The starting design was a 122-residue nanobody with no reliably predicted way of sitting on its target, a bacterial XRE family transcriptional regulator. All structures and binding outcomes described here were computed, and none was measured at the bench.

Target sequence: MAVTYNRDQIRAALAITDPAVSSFLDLQTGNVVSITEGDQSPANQELSVLIMKSYGDRFRYIPGGNPAADDAAVSAWLENEGLT

Starting design: EVQLVESGGRLVRTGGSLRLSCAASGRTSSIVIVGWFRQAPGKEREVVAAIFLISRLKWHADFVKGRFTISRDNAKNTVYLQMNSLKPEDTAVYYCAARRGGFGSSSQYDYWGQGTQVTVSS

Predicted complex (target, then binder):
């Protein structure tokens, strides 16, 4: 059964302009997760390790820097990643 | 094929500093993540720090908090581990490892260097 991707979360991730934040689509859950550089909480560290170990198969990087991202931007990113 | 070569490991005194280098050659354009690992005799290999080349995200293990810093050359072929305030407990063989990005790639690191020995004396 295919996982439904959370388009609102993807749109929000595309719009992030803070360079310290890195966002990834988790293909297992359909939700976006984010890591902030310098956040030393155990949860952020555990997530960072998981993403590094599982990148490519489970996680896809979502570039930020598009503060005007809309639903069309989400569709374009999904198509470019081969997730449509 | 990607080849990784570590350098810079040597004997240093407690409190000293070292900079390790990881030089990548071959088909490096697909590398997404570079990590530093270490293994002391009789212990399991453990991740020390890692860097995403596509997002510049860095991560450091708690046991090196504030002491070690991973970085990369702007040319993107060399990754470094700056090691400060060294302790005898940091004595280990240090490895760099690289992971290719791409659709369907393995979640594990694909390429490993031969290792460089770091020895910290009292």
């Amino acid at each position: 059964m295919a996982v439904t991707y959370n388009r609102d979360q993807i749109r929000a991730a595309l719009a992030i302009t803070d360079p310290a934040v890195s966002s990834f689509l988790d293909l297992q859950t359909g939700n976006v997760v984010s890591i902030t550089e310098g956040d030393q909480s155990p949860a952020n560290q555990e997530l960072s390790v998981l993403i590094m170990k599982s990148y490519g198969d489970r996680f896809r990087y979502i570039p930020g820097g598009n503060p005007a991202a809309d639903d069309a931007a989400v569709s374009a990113w999904l198509e470019n990643e081969g997730l449509t | 094929e990607v080849q990784l070569v570590e350098s810079g490991g040597r004997l240093v005194r407690t409190g000293g500093s070292l900079r390790l280098s990881c030089a990548a050659s071959g088909r490096t354009s697909s590398i997404v993540i570079v990590g530093w690992f270490r293994q002391a005799p009789g212990k399991e290999r453990e991740v020390v720090a890692a860097i995403f080349l596509i997002s510049r995200l860095k991560w450091h293990a708690d046991f090196v908090k504030g002491r070690f810093t991973i970085s990369r050359d702007n040319a993107k072929n060399t990754v470094y581990l700056q090691m400060n305030s060294l302790k005898p407990e940091d004595t280990a063989v240090y490895y760099c490892a690289a992971r290719r990005g791409g659709f369907g790639s393995s979640s594990q690191y694909d390429y490993w260097g031969q290792g460089t020995q770091v020895t910290v004396s009292s």

Residues are numbered sequentially along each chain, not by an antibody scheme, and CDR1, CDR2 and CDR3 are the binder's three variable loops. Each variant was made from, and compared with, the best design up to that point, called the parent sequence.

## Variant 1

When introduced together, S55N in CDR2 and R99S, S107N and Y109R in CDR3 impaired predicted binding. Neither design could be placed on the target with confidence, so there were no dependable contacts to explain the decline. The starting design remained the parent sequence.

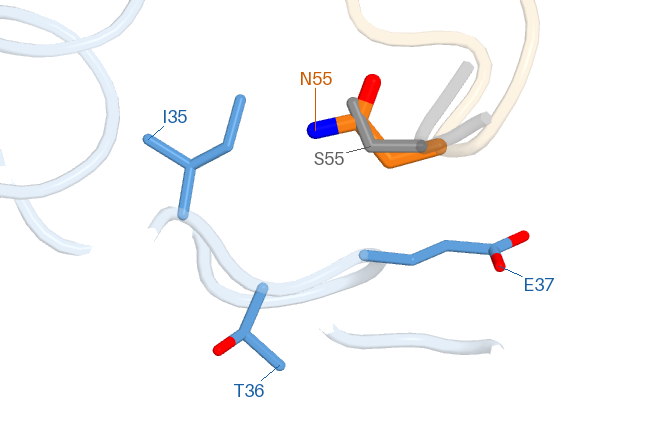
S55N near target Ile35, Thr36 and Glu37, with the old binder laid onto the new pose; close-ups show old side chains in gray, new ones in orange and target residues in blue. Each close-up shows one of several predicted models, with close polar atoms joined by dashes; some don't hold up in repeat predictions, and the text doesn't count them.

## Variant 2

Following W59Y in CDR2, computed affinity decreased relative to the parent sequence. Tyrosine offered a smaller aromatic ring and a hydroxyl, but the binder's position stayed uncertain, leaving the cause unknown. The change was dropped.

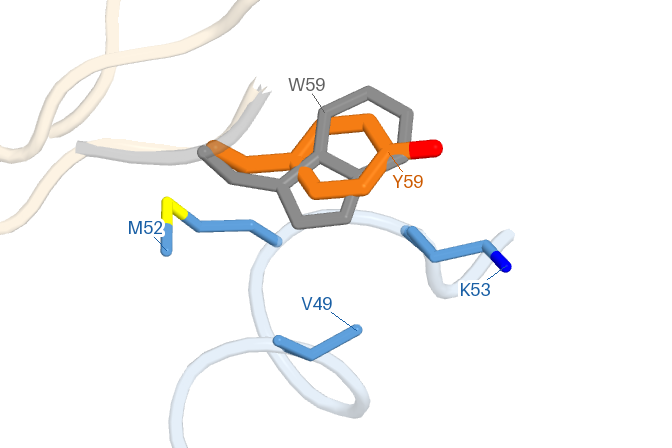
W59Y near target Val49, Met52 and Lys53, with the old binder laid onto the new pose.

## Variant 3

The I54E and F103V changes helped predicted binding, and a definite pose emerged. In CDR2, binder Glu54 lay against target Tyr61, a strand residue, and hydrogen-bonded to it through the backbone. In CDR3, Val103 only grazed target Asn80, Glu81 and Gly82. Glu54 had the more substantial contacts, but either change could have been responsible. Both were carried forward.

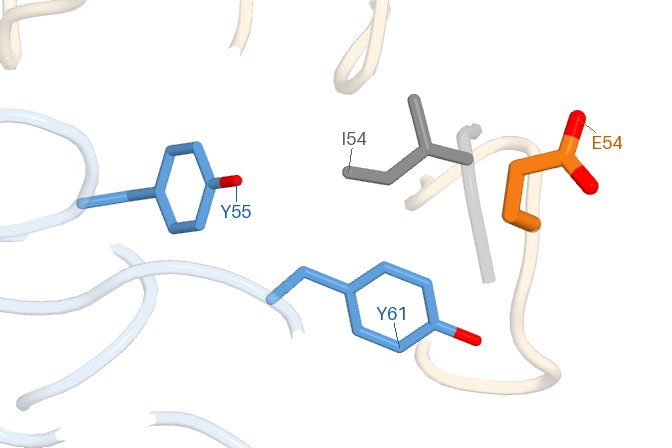
I54E with target Tyr55 and Tyr61.

## Variant 4

The variant combining F52H, W59Y, G104E and Q108E was predicted to bind more tightly than the parent sequence. Binder Phe52 had rested on target Phe24, Ile51, Met52 and Tyr55. The more polar His52 touched target Met52, Tyr55 and Tyr61 and hydrogen-bonded to Tyr55, which a phenyl ring cannot ordinarily do. Binder Tyr59 kept the tryptophan's contacts with target Val49 and Met52 and also reached Lys53 on the same helix. Binder Glu104 formed a salt bridge with that lysine, where glycine had made no lasting contact, while position 108 stayed unengaged.

Elsewhere, binder Leu57 gained contact with target Ile51, and binder Ser55, Arg99 and Ser107 lost hydrogen bonds to target Ser22, Met52 and Tyr55, respectively. The new polar pairings may have outweighed these losses, though no change was isolated here. All four were kept, including W59Y, which had fared poorly alone in the starting design.

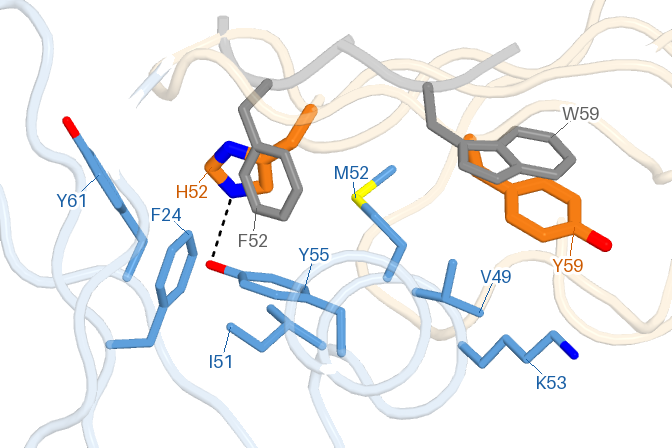
F52H and W59Y with target Phe24, Val49, Met52, Lys53, Tyr55 and Tyr61.

## Variant 5

Modelled binding strength for the S55R and R56S variant seemed far lower than for the parent sequence. Binder Ser55 had touched target Tyr61, while binder Arg56 had formed a salt bridge with target Glu37 and a hydrogen bond to the backbone of Pro19. With the arginine shifted by one position, the pose became uncertain, suggesting that the placement of the charge mattered. Neither change was kept.

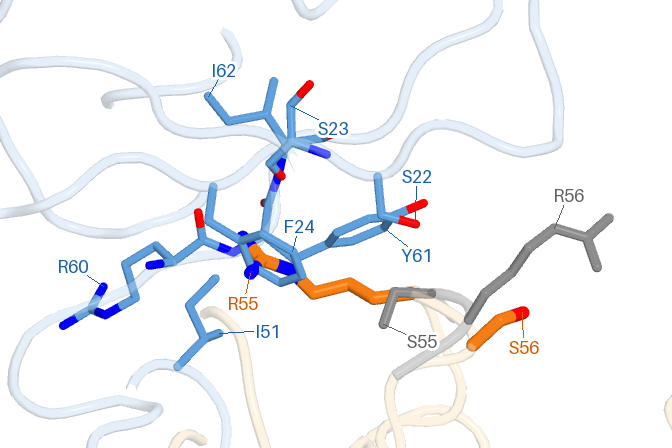
S55R and R56S near target Ser22, Phe24, Arg60 and Tyr61, with the variant laid onto the earlier design's pose.

## Variant 6

Introducing A50L, R56K, R100T and V103W impaired predicted binding. Binder Leu50 met target Met52 more fully than alanine had, but binder Lys56 held neither target Pro19 nor Glu37, despite its positive charge. Binder Thr100 lost faint contacts with target Tyr55 and Gly56. Binder Trp103 lay against target Arg60, giving up valine's packing with Met52 and Lys53 and its backbone hydrogen bond to Met52. These losses plausibly exceeded the gains, and the set was discarded.

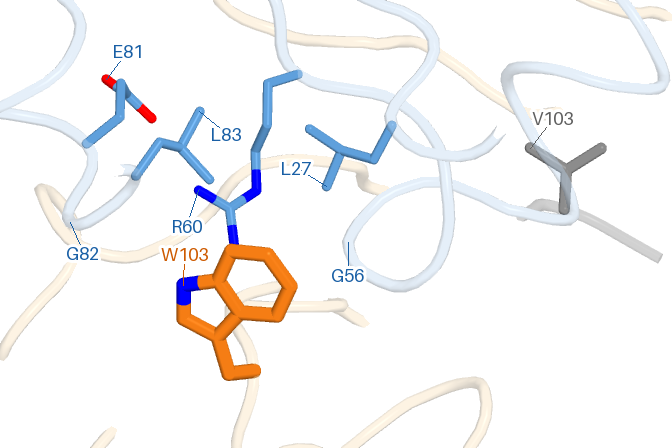
V103W near target Leu27, Gly56, Arg60 and Glu81, with the old binder laid onto the new pose.

## Variant 7

After I33V, K58I, Y59Q and R100K, computed affinity fell steeply. No trustworthy pose remained. Binder Ile33 had leaned on target Tyr55, and binder Tyr59 on target Val49, Met52 and Lys53, whereas the other two positions had been peripheral. Shortening the isoleucine and removing the aromatic ring may have cost too much packing. The parent sequence was retained.

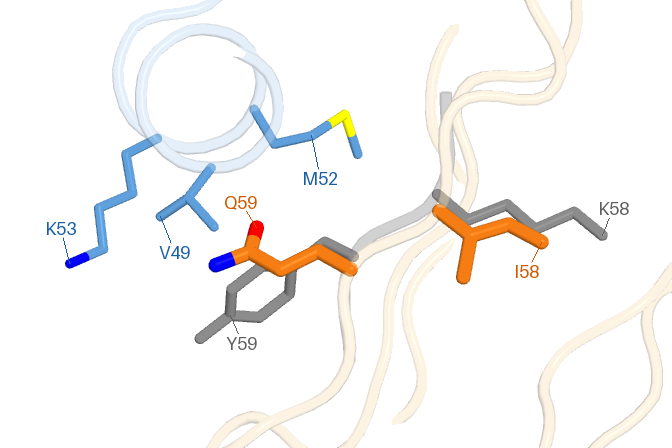
Y59Q and K58I with target Val49, Met52 and Lys53.

## Variant 8

The L57I change hurt predicted binding. Binder Leu57 had occupied a largely hydrophobic patch formed by target Phe24, Ile35, Ser48, Ile51 and Met52. Isoleucine kept these contacts except that with Ser48. The two side chains have the same size, but isoleucine branches closer to the backbone, so this single change suggested that the patch was sensitive to shape. Leucine stayed.

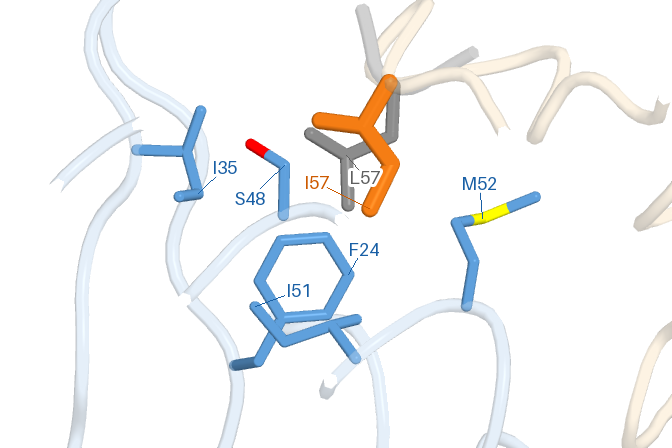
L57I with target Phe24, Ile35, Ser48, Ile51 and Met52.

## Variant 9

The variant carrying R56N, L57M, Y59R and R100Y was expected to bind far less tightly than the parent sequence. It lacked a dependable pose, so only the old contacts offered clues. Binder Asn56 could not supply a positive partner for target Glu37, and a flexible methionine replaced the leucine in the hydrophobic patch. Binder Arg59 might also have repelled target Lys53. All four changes were dropped.

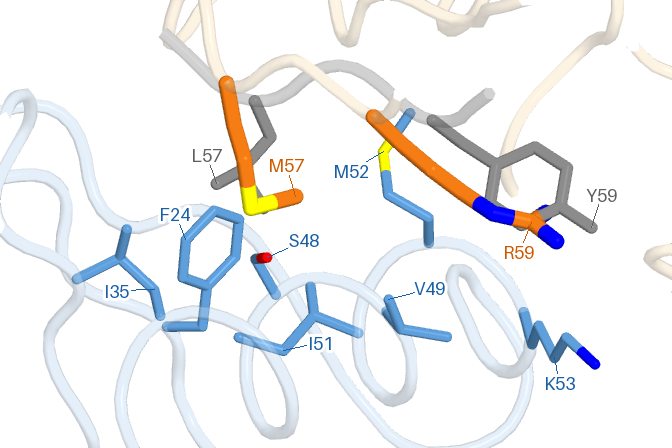
L57M and Y59R with target Phe24, Ile35, Val49, Met52 and Lys53.

## Variant 10

With H52M and G102W, modelled binding seemed weaker than for the parent sequence. The binder's new methionine touched target Phe24 and Tyr55, but lacked histidine's hydrogen bond to Tyr55 and its packing with target Met52 and Tyr61. Binder Trp102 met target Gly56 and Arg60 in place of glycine's backbone hydrogen bond with Tyr55, and binder Tyr59 lost target Lys53. The new packing apparently did not compensate, and neither change was kept.

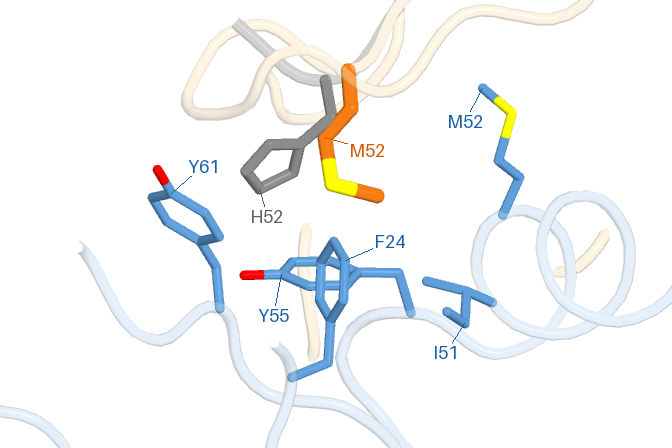
H52M with target Phe24, Ile51, Met52, Tyr55 and Tyr61.

## Variant 11

When placed in the binder, H52N and R100T impaired predicted binding. Binder Asn52 still touched target Met52 and Tyr55, but lost Tyr61 and the hydrogen bond to Tyr55. Binder Thr100 gave up arginine's faint contacts, and binder Tyr59 lost target Lys53. Binder Glu54 gained a hydrogen bond to target Tyr55, and binder Ser55 reached target Phe24. Polarity without histidine's ring may have been insufficient at position 52. The pair was discarded.

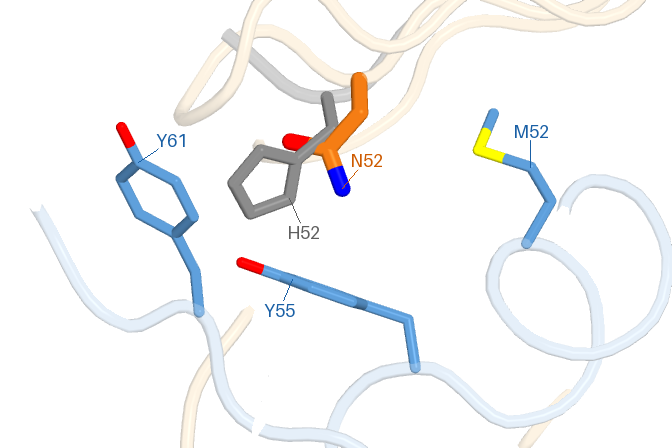
H52N with target Met52, Tyr55 and Tyr61.

## Variant 12

Computed affinity following I33V, I51F, R56Y and G101F decreased greatly. The binder could no longer be placed reliably. Its Tyr56 lacked the charge to pair with target Glu37, and its Val33 offered target Tyr55 less surface. The phenylalanines may also have crowded positions that had only brushed target Met52 and Tyr55. None of the changes was carried forward.

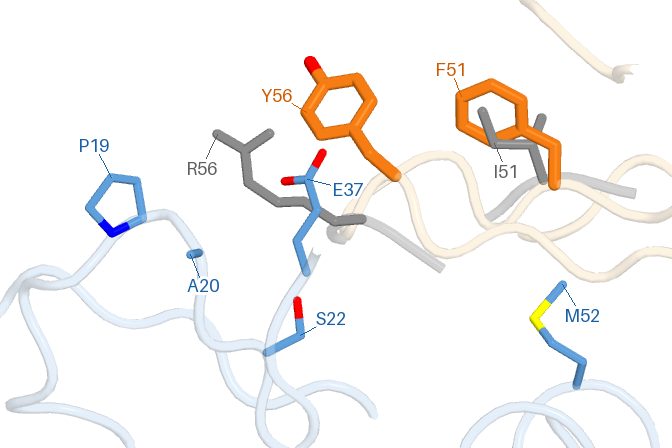
R56Y and I51F with target Pro19, Ser22, Glu37 and Met52.

## Variant 13

The A50F, E54F, R56H and L57H changes, all in CDR2, severely hurt predicted binding. The pose became uncertain. Histidine is usually uncharged but still polar, so it was probably a poor substitute both for the arginine at target Glu37 and for the leucine in the hydrophobic patch. Added bulk beside target Met52 and Tyr61 could have contributed too. The parent sequence stood.

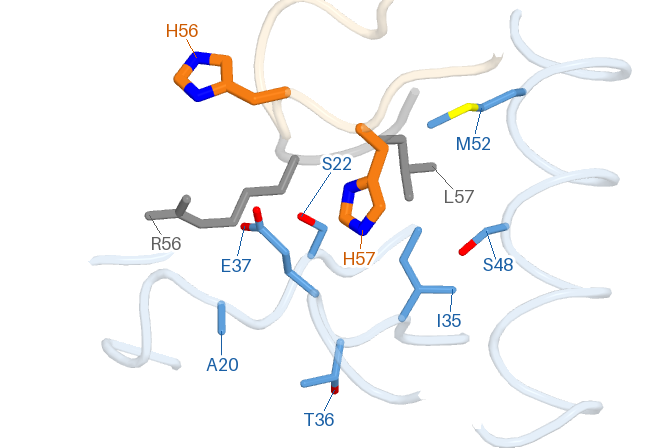
L57H and R56H with target Ile35, Glu37, Ser48 and Met52.

## Variant 14

The A50R and H52V variant was predicted to bind much less tightly than the parent sequence, and had no settled position. Valine could not reproduce the side-chain hydrogen bond from binder His52 to target Tyr55. Arginine put a long, charged group where binder Ala50 had skimmed the nonpolar target Met52. Either might have disrupted the interface, and both were dropped.

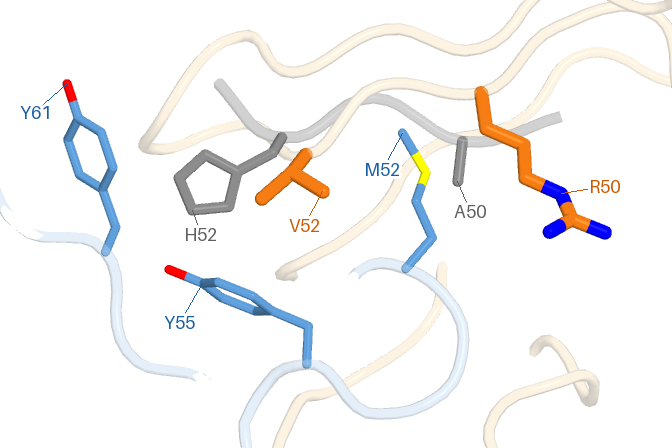
H52V and A50R with target Met52, Tyr55 and Tyr61.

## Variant 15

For V32L, H52Q, Y59F and G101A, modelled binding strength appeared far below that of the parent sequence. No reliable pose was found. Binder Val32, His52 and, more lightly, Gly101 had all touched target Tyr55, so several modest changes may have added up around that ring. Binder position 59 also lost its hydroxyl beside the target helix. The set was not kept.

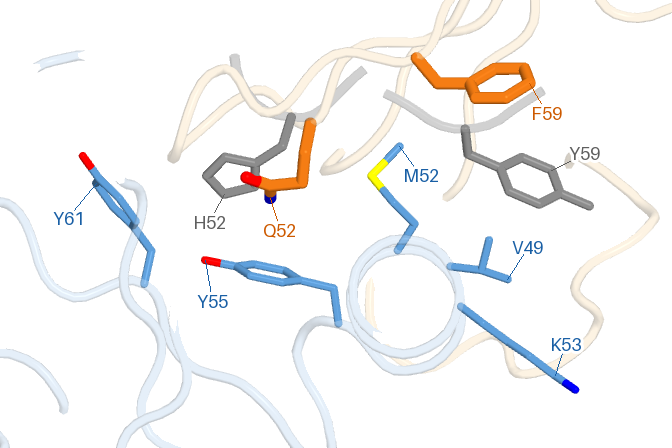
H52Q and Y59F with target Val49, Met52, Lys53, Tyr55 and Tyr61.

## Variant 16

Introduced on its own, R99T in CDR3 greatly improved predicted binding. Neither arginine nor threonine made lasting contact with the target here, and binder Tyr59 lost its packing with target Val49, so the contacts did not explain the gain. A shorter, uncharged residue might have helped CDR3 adopt its bound shape, although that remained conjecture. The change entered the parent sequence.

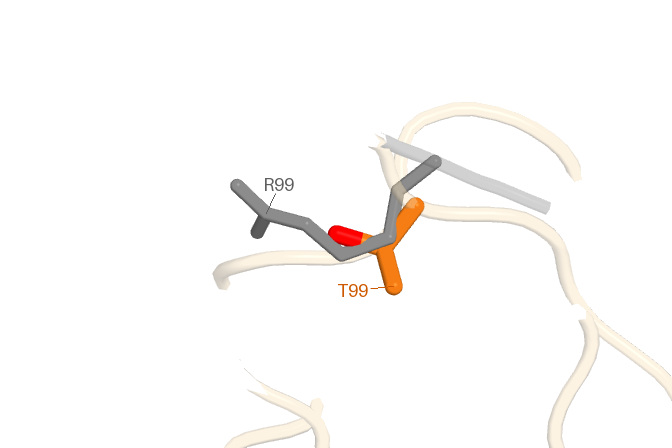
R99T, with no target residue close enough to be drawn.

## Variant 17

Following R56K and R100E, computed affinity dropped sharply from that of the parent sequence. Lysine again failed to keep binder Arg56's salt bridge with target Glu37, perhaps because it lacks arginine's reach and broad charged tip. Binder Glu100 lost light contacts with target Tyr55 and Gly56. Nearby, binder Gly102 and Val103 lost their backbone hydrogen bonds to target Tyr55 and Met52, along with the valine's packing on Met52, suggesting that CDR3 had loosened. Although binder Tyr59 regained target Val49, the pair was discarded.

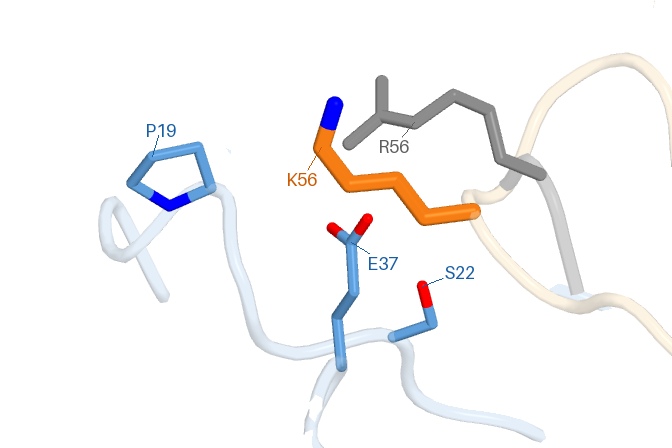
R56K with target Pro19, Ser22 and Glu37.

## Variant 18

The V32M and R56H changes greatly hurt predicted binding. In CDR1, binder Met32 rested on target Tyr55 as valine had, while binder His56 lost the salt bridge to target Glu37 and found no steady partner. That loss was the likelier cause, though the changes were not tested separately. Neither was kept.

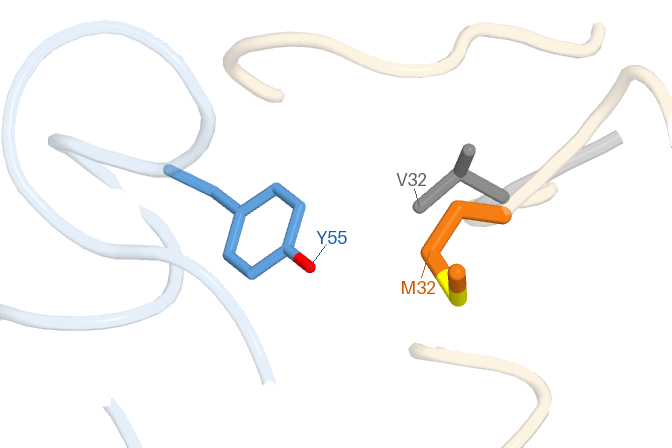
V32M with target Tyr55.

## What the predictions favored

Variant 16 was the best design overall, with a confidently modelled interface and far better predicted binding than the start. It carried F52H, I54E, W59Y, R99T, F103V, G104E and Q108E.

Final design: EVQLVESGGRLVRTGGSLRLSCAASGRTSSIVIVGWFRQAPGKEREVVAAIHLESRLKYHADFVKGRFTISRDNAKNTVYLQMNSLKPEDTAVYYCAATRGGVESSSEYDYWGQGTQVTVSS

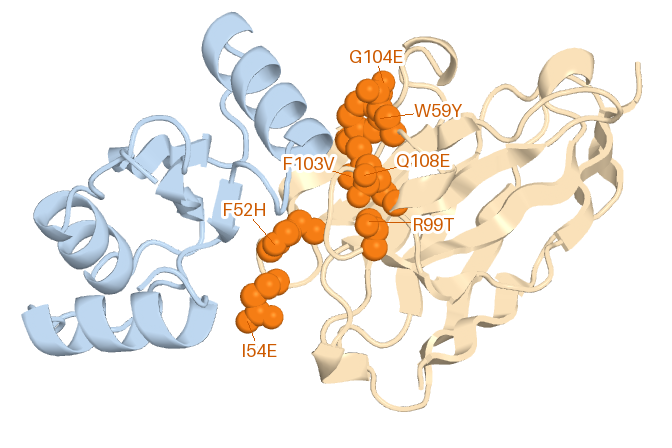
The whole final complex, with the target in pale blue, the binder in pale orange and side chains that differ from the start as orange spheres.

The predictions favored a binder gathered around target Met52 and Tyr55, with CDR2 carrying much of the interface. In that loop, they preferred leucine at 57 for the hydrophobic patch, histidine at 52 to pack against and hydrogen-bond to target Tyr55, and arginine at 56 to pair with target Glu37. Binder Glu54 and Ser55 covered target Tyr61, and the binder's aromatic Tyr59 lay along target Met52 and Lys53.

In CDR1, the aliphatic Val32 and Ile33 supported target Tyr55. In CDR3, the small Gly102 and Val103 made backbone hydrogen bonds with the target, and the acidic Glu104 paired with target Lys53. Threonine was strongly favored over arginine at binder position 99, despite making no steady contact.

The predictions argued against replacing binder Arg56, even with lysine, against exchanging His52 or reshaping Leu57, and against bulky residues at binder positions 50 and 101 to 103. Most of these preferences were inferred from grouped changes, so those at positions 57 and 99, each tested alone on a well-defined pose, had the most direct support.